# Tuning a helical minibinder against an HPt domain

The binder covered a mostly helical face of an HPt domain-containing protein from Lactobacillaceae. Leucine, isoleucine and methionine side chains formed a hydrophobic strip there, bordered by polar and acidic residues. The 63-residue minibinder laid its first helix along this strip, with its other two helices touching the margins.

Target sequence: MNRMQQRAANYARVLNDVIEKMQSIQDDLNPKFEKIKTALAAGNLTAMKSSEYLKIQGDFQRGTDDYGKLAEKLHSVKAPAKLMGIHLSLVQALQNYTQACQNMIESMKDDRTVDESAFQAAEEAQDLYLDKISKYLMKMGQLSQ

Starting binder: STERRKRTLNEIRGYFVVLIMSLIEVLGDDEARELLSETMAKFDEDTKAAVERAKKTVAEARS

Predicted structure:
């Protein structure tokens, strides 16, 4: 296998690891995110136990830190030359998704009050950047054929 | 919404698979083929459907 083939194979391995771990983090955090959204919509976030709310905050922070590590790992890998521009866009989308996650955590105060405008803006940003990740992966597939 | 987010995550998996298949085809890399096979063995039916939709979308861009 020549140097270009080895670079592409290594890129595929790193990308697979990043995508699988991103999905695993999503599987863990999404039910917790829905608990917070449901409580906010019902206007009864204070009915949630303080210990459960603080645990969810901590889980969000650990997942967000892990997203940041995945973005660093993806940024450090050498993409095939044809894919480099879209690869950097993909890295930026994952970084921006990570920042949106951090913004959501910051909207959730320790006393179980939530800046709902900031929370909603963070949710919209998360959805935007997940859509961009999907789009960039699609474009990479097109360029690789 | 949760439904939209789940669909987007499935799309991400689908486009990822199509990208890896394209890289494998160009490279002939047995290690990449094995990695893809292991990843796909874990897929549920919704994810498999997302892969088929992704194949169509990428193929349509080449027509």
């Amino acid at each position: 296998m020549n140097r270009m083939q080895q670079r592409a194979a290594n890129y595929a391995r790193v990308l697979n690891d990043v995508i699988e771990k991103m999905q695993s983090i999503q599987d863990d955090l999404n039910p917790k995110f829905e608990k917070i959204k449901t409580a906010l919509a019902a206007g009864n976030l204070t009915a949630m136990k303080s210990s459960e709310y603080l645990k969810i905050q901590g889980d969000f922070q650990r997942g967000t830190d892990d997203y940041g590590k995945l973005a660093e790992k993806l940024h450090s890998v050498k993409a095939p030359a044809k894919l480099m521009g879209i690869h950097l866009s993909l890295v930026q989308a994952l970084q921006n998704y990570t920042q949106a996650c951090q913004n959501m955590i910051e909207s959730m105060k320790d006393d179980r009050t939530v800046d709902e405008s900031a929370f909603q803006a963070a949710e919209e940003a998360q959805d935007l950047y997940l859509d961009k990740i999907s789009k960039y992966l699609m474009k990479m597939g097109q360029l690789s054929q | 919404s949760t439904e939209r987010r789940k669909r987007t995550l499935n799309e991400i998996r689908g486009y990822f698979v199509v990208l890896i298949m394209s890289l494998i085809e160009v490279l002939g890399d047995d290690e990449a083929r094995e990695l893809l096979s292991e990843t796909m063995a874990k897929f549920d039916e919704d994810t498999k459907a997302a892969v088929e939709r992704a194949k169509k979308t990428v193929a349509e861009a080449r027509s």

All structures and binding outcomes here were computed, so they are predictions rather than measurements. Each round altered the best design so far, and its substitutions were carried forward only where stated.

## Round 1: R13→N and Y15→S

Binder R13 rested against target Q23, and binder Y15 against target L137 and M138. Under R13→N and Y15→S, predicted affinity went down. Both replacements kept those neighbors, and the asparagine added a hydrogen bond to target Q23. Serine probably covered the hydrophobic patch less well than a ring, although neither substitution was tested alone.

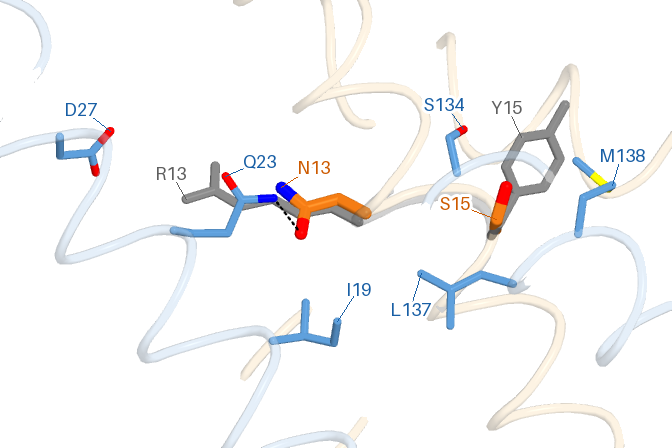
R13→N and Y15→S near target Q23, L137 and M138, with old side chains gray, new ones orange and target residues blue. The close-ups each come from a single predicted structure, whose polar contacts are dashed; the text counts only contacts that most of the models share.

## Round 2: I12→A and L19→K

Binder I12 nestled among target I19, M22, I133, S134 and L137, while binder L19 touched target M140 and G141. Predicted affinity for I12→A with L19→K was severely compromised. No reliable bound arrangement emerged. Shrinking a central side chain, placing a charge against nonpolar surface, or both could have been responsible.

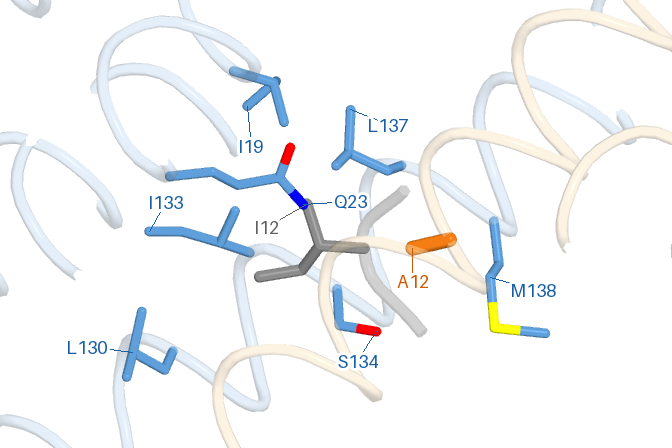
I12→A among target I19, I133, S134 and L137.

## Round 3: E11→A

Binder E11, on the first helix, only grazed target S134. Introduced into the best design so far, E11→A produced essentially no change in modeled binding. Alanine grazed the same residue, suggesting that the glutamate had contributed little.

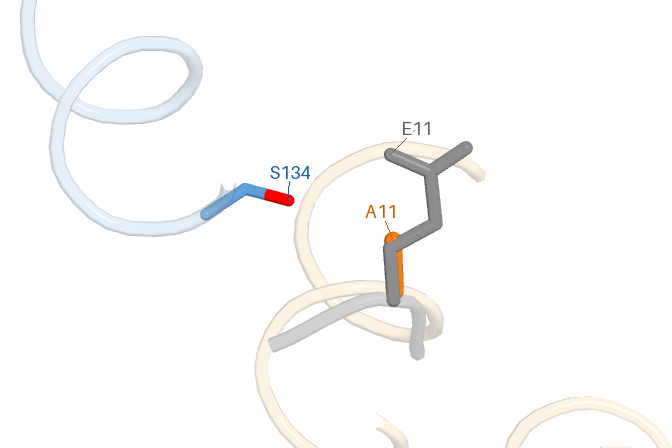
E11→A beside target S134.

## Round 4: I12→Y

Binder I12 faced the hydrophobic strip around target I19, M22 and L137. Under I12→Y, computed affinity fell. The complex could not be modeled with confidence, but a bulky ring with a polar tip plausibly fitted this site less well than isoleucine.

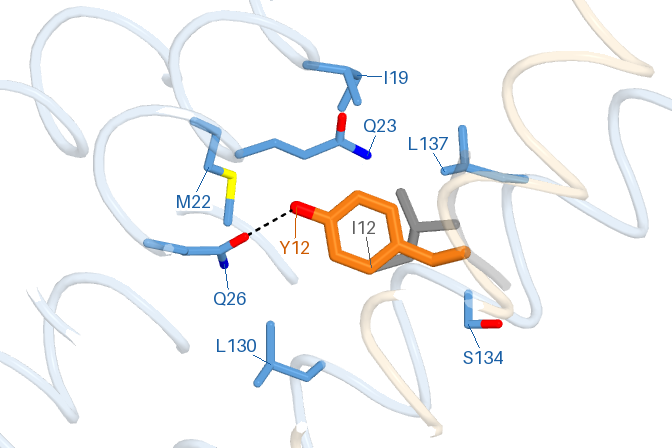
I12→Y near target I19, M22, S134 and L137.

## Round 5: R13→M

Binder R13 leaned on target Q23 without forming a salt bridge to the target. Predicted affinity for R13→M was greatly improved, and the substitution was carried forward. Methionine reached target I19 and M22, while binder L9 and I12 gained contact with target L130. A flexible, uncharged side chain probably suited the hydrophobic strip better than arginine.

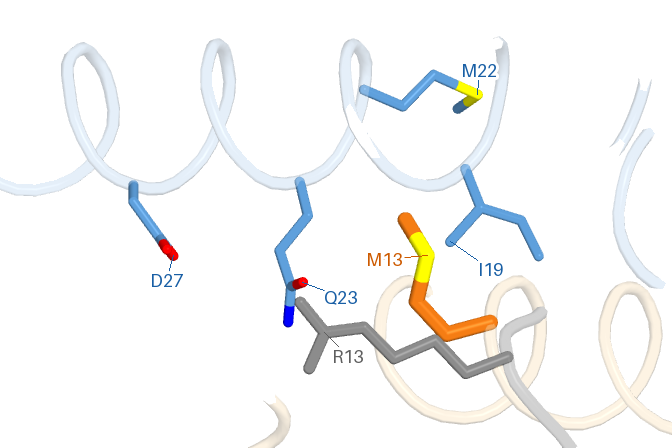
R13→M beside target I19, M22 and Q23.

## Round 6: I12→Y and T39→R

Binder I12 now touched target L130, I133 and S134. On the second helix, binder T39 hydrogen-bonded to target N16 and E20. Together, I12→Y and T39→R produced a large loss in predicted binding.

Tyrosine hydrogen-bonded to target Q26 but left L130 and I133, and arginine exchanged the threonine's bonds for a salt bridge with target E20. The new polar contacts apparently did not repay what was lost, though each substitution's share was unclear.

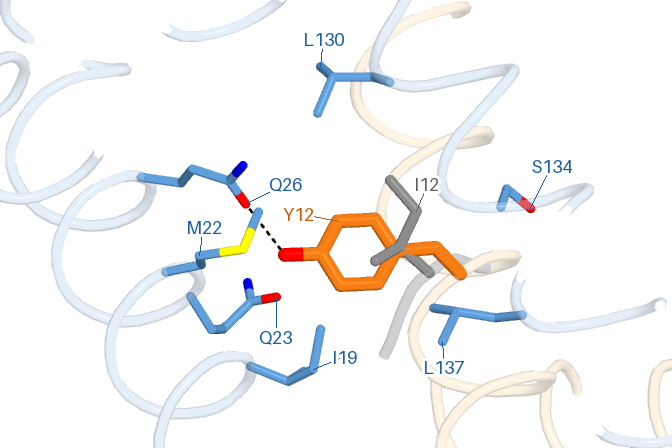
I12→Y near target Q26, L130, S134 and L137.

## Round 7: T8→L and F43→S

Binder T8 touched target L130 and hydrogen-bonded to D131, while F43, in a binder loop, covered target I19 and Q23. Under T8→L and F43→S, expected affinity dropped sharply. Leucine lay against target D127, L130 and D131 without the hydrogen bond, and serine made no lasting contact. Binder R4 also lost its salt bridge to target D131. Either the lost polar pairing or the missing ring could have mattered.

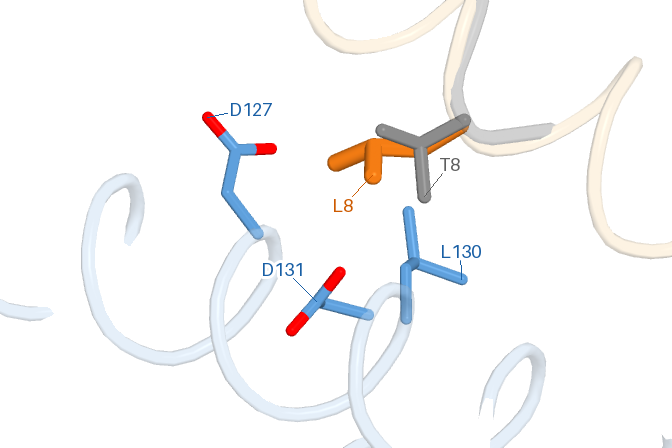
T8→L beside target D127, L130 and D131.

## Round 8: R5→Q

Binder R5 lay against target F33, hydrogen-bonded to Q126 and the E123 backbone, and formed a salt bridge with D127. Modeled affinity for R5→Q was heavily compromised. Glutamine hydrogen-bonded to target Q126 and D127 but no longer reached F33 or E123. This acidic patch likely rewarded arginine's length and positive charge.

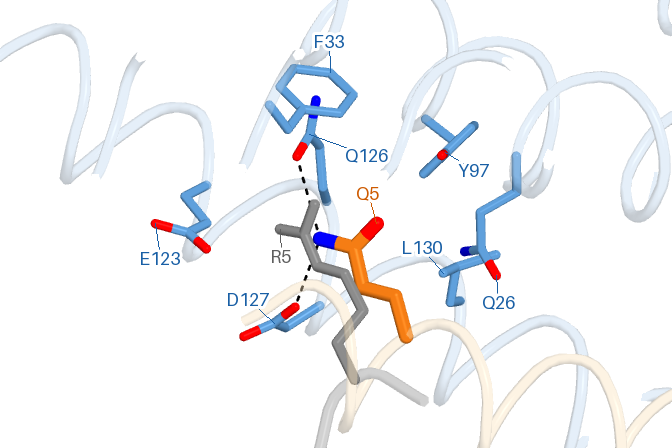
R5→Q near target F33, E123, Q126 and D127.

## Round 9: R5→M and I20→K

Binder R5 engaged the patch around target D127, and binder I20 touched target L15, N16 and I19. Introduced into the best design so far, R5→M and I20→K produced a steep loss in computed binding. No dependable placement was found. The pair removed a charge from an acidic site and added one at a largely nonpolar site, and either may have hurt.

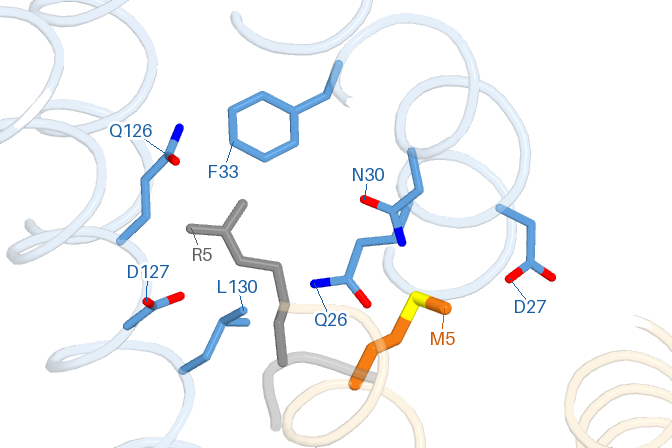
R5→M near target F33, Q126 and D127.

## Round 10: I20→R

Binder I20 sat on the first helix against target L15, N16 and I19. Under I20→R alone, predicted affinity went far down. Arginine hydrogen-bonded to target N16 but lost both hydrophobic partners, and binder T39 lost its own bond to that asparagine. The charged side chain seemed to sacrifice packing while competing with a neighbor.

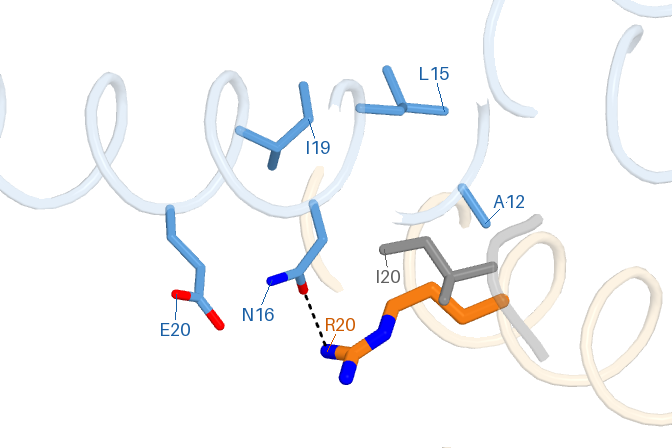
I20→R beside target L15, N16 and I19.

## Round 11: F16→M

Binder F16 spanned target L15, V18, I19, M22 and L137. Computed affinity for F16→M was compromised. Methionine touched target L15, N16 and I19 but missed V18, M22 and L137. Being hydrophobic was apparently not enough, since the broad ring bridged the strip in a way the slender chain did not.

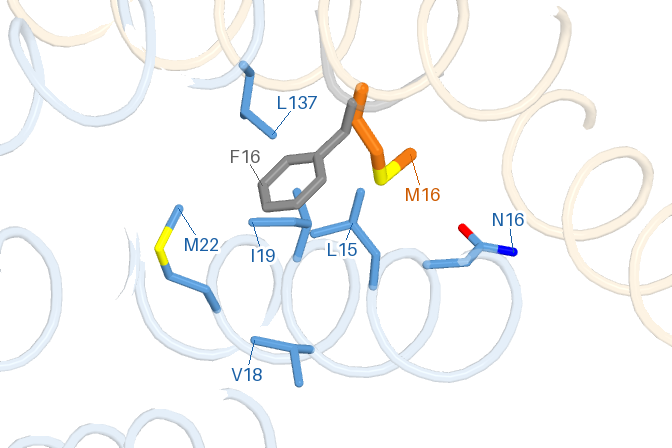
F16→M among target L15, V18, I19, M22 and L137.

## Round 12: S22→N and A32→L

Binder S22 touched target S144 and hydrogen-bonded to Q145, while binder A32, on the second helix, scarcely reached target R13. Together, S22→N and A32→L produced a gain in predicted binding, and both were carried forward.

Asparagine hydrogen-bonded to target S144 and the G141 backbone, and leucine settled against target A9, A12 and R13. Each longer side chain plausibly closed a gap with matching chemistry, but their contributions were not separated.

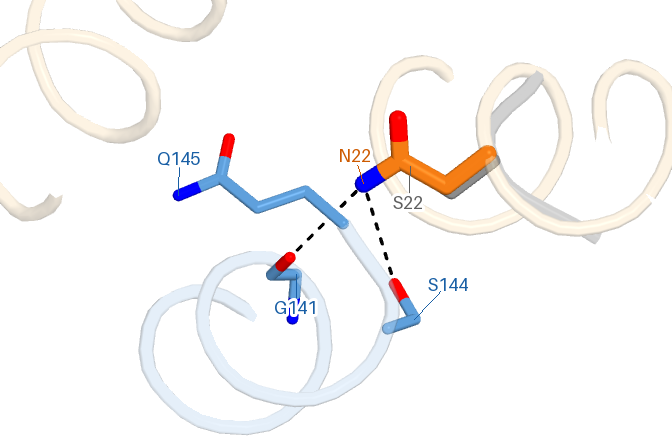
S22→N beside target G141, S144 and Q145.

## Round 13: E11→Y and I20→F

Binder E11 brushed target S134, and binder I20 contacted target L15 and N16. Under E11→Y and I20→F, modeled affinity declined. Tyrosine stayed peripheral, while phenylalanine traded target L15 for A12. Binder L9 and I12 also lost target L130. A ring at binder position 20 may have nudged the helix, though the tyrosine could not be ruled out.

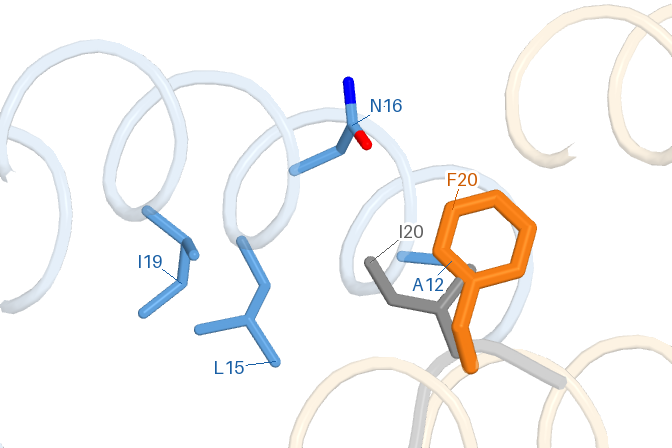
I20→F near target A12, L15 and N16.

## Round 14: T39→Y

Binder T39 touched target I19 and hydrogen-bonded to N16 and E20. Expected affinity for T39→Y was badly compromised. Tyrosine bonded to the backbone of target I19 instead, while binder K42 lost its salt bridge to target E20 and binder F43 lost target I19. The ring was probably too large for this compact polar network.

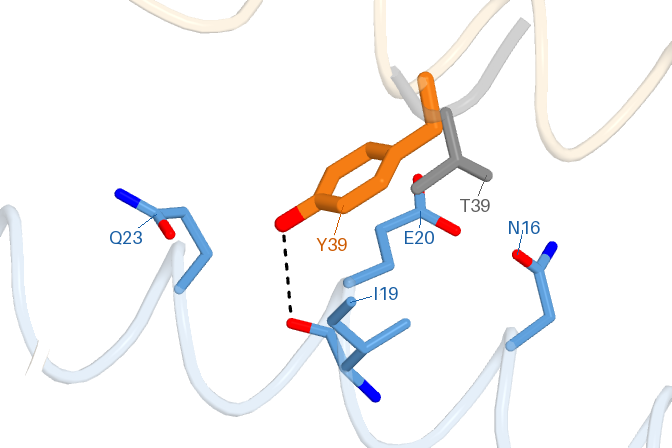
T39→Y beside target N16, I19, E20 and Q23.

## Round 15: K6→E

Binder K6, on the first helix, had no persistent partner on the target. Introduced into the best design so far, K6→E produced no appreciable change in computed binding. Glutamate found no partner either, which likely explained why reversing the charge mattered so little.

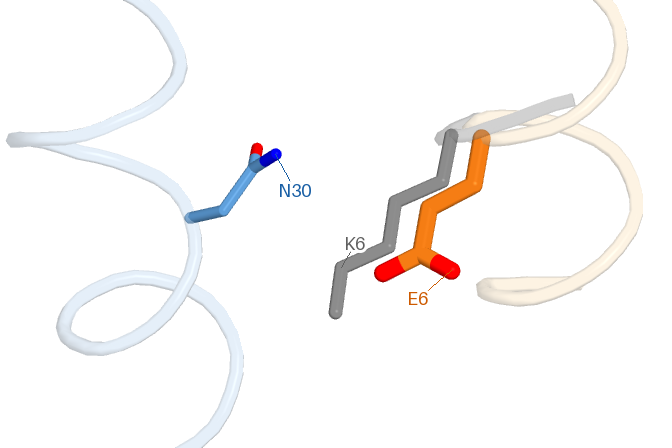
K6→E with target N30.

## Round 16: L9→S and L36→F

Binder L9 rested on target Q26 and L130, while binder L36 skimmed target N16. Under L9→S and L36→F, predicted affinity fell steeply. Serine exchanged the leucine's packing for hydrogen bonding to target Q23, and binder M13 lost target I19 and M22. Phenylalanine remained marginal. Looser packing along the first helix seemed the likelier cause, although neither substitution was isolated.

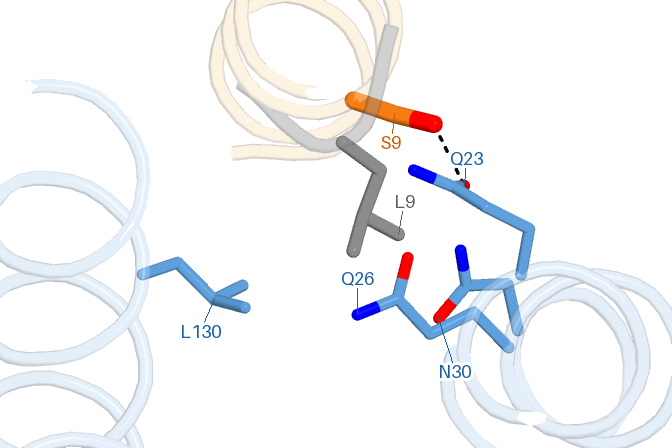
L9→S near target Q23, Q26 and L130.

## Round 17: L19→H and N22→H

Binder L19 touched target L15 and M140, and binder N22 hydrogen-bonded to target G141 and S144. Modeled affinity for L19→H with N22→H was severely compromised. Both histidines hydrogen-bonded to target S144, but the contacts with target L15 and G141 disappeared. The polar rings may have reproduced neither leucine's packing nor asparagine's geometry.

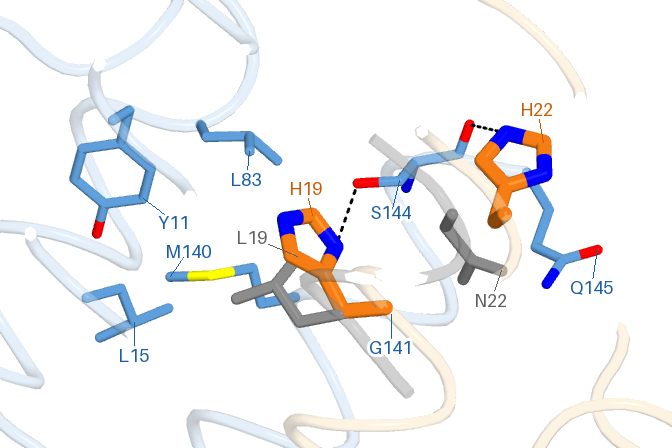
L19→H and N22→H near target L15, M140, G141 and S144.

## The final design

The best design overall carried R13→M, S22→N and A32→L. It was predicted to bind far better than the starting design, and its interface was modeled with confidence.

Final binder: STERRKRTLNEIMGYFVVLIMNLIEVLGDDELRELLSETMAKFDEDTKAAVERAKKTVAEARS

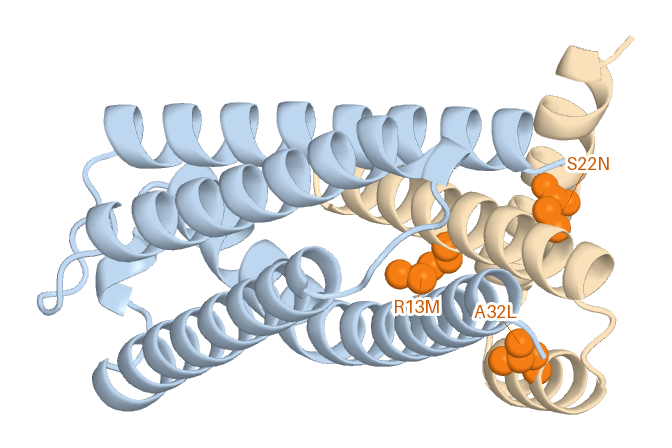
The final complex, with the target pale blue, the binder pale orange and the side chains of R13→M, S22→N and A32→L as orange spheres.

## What this target wants from a binder

The predictions favored a hydrophobic face on the binder's first helix, with shape mattering alongside chemistry. That meant isoleucine at binder positions 12 and 20, methionine at 13 against target I19 and M22, and phenylalanine at 16 across the strip. Support for binder L9, Y15, L19, L32 and F43 came from their contacts and from paired substitutions, so it was less certain.

At the polar borders, the predictions favored arginine at binder position 5, near target F33, Q126 and D127, and a compact threonine at 39, bonding to target N16 and E20. Binder T8 and N22 also appeared well suited, again on paired evidence. Binder positions 6 and 11 tolerated the single substitutions tried.

Changes to avoid, by these predictions, were charges on the hydrophobic strip, small polar residues in place of large packing ones, and rings where compact side chains already fitted. A new hydrogen bond or salt bridge was no assurance of better modeled binding when it displaced existing contacts.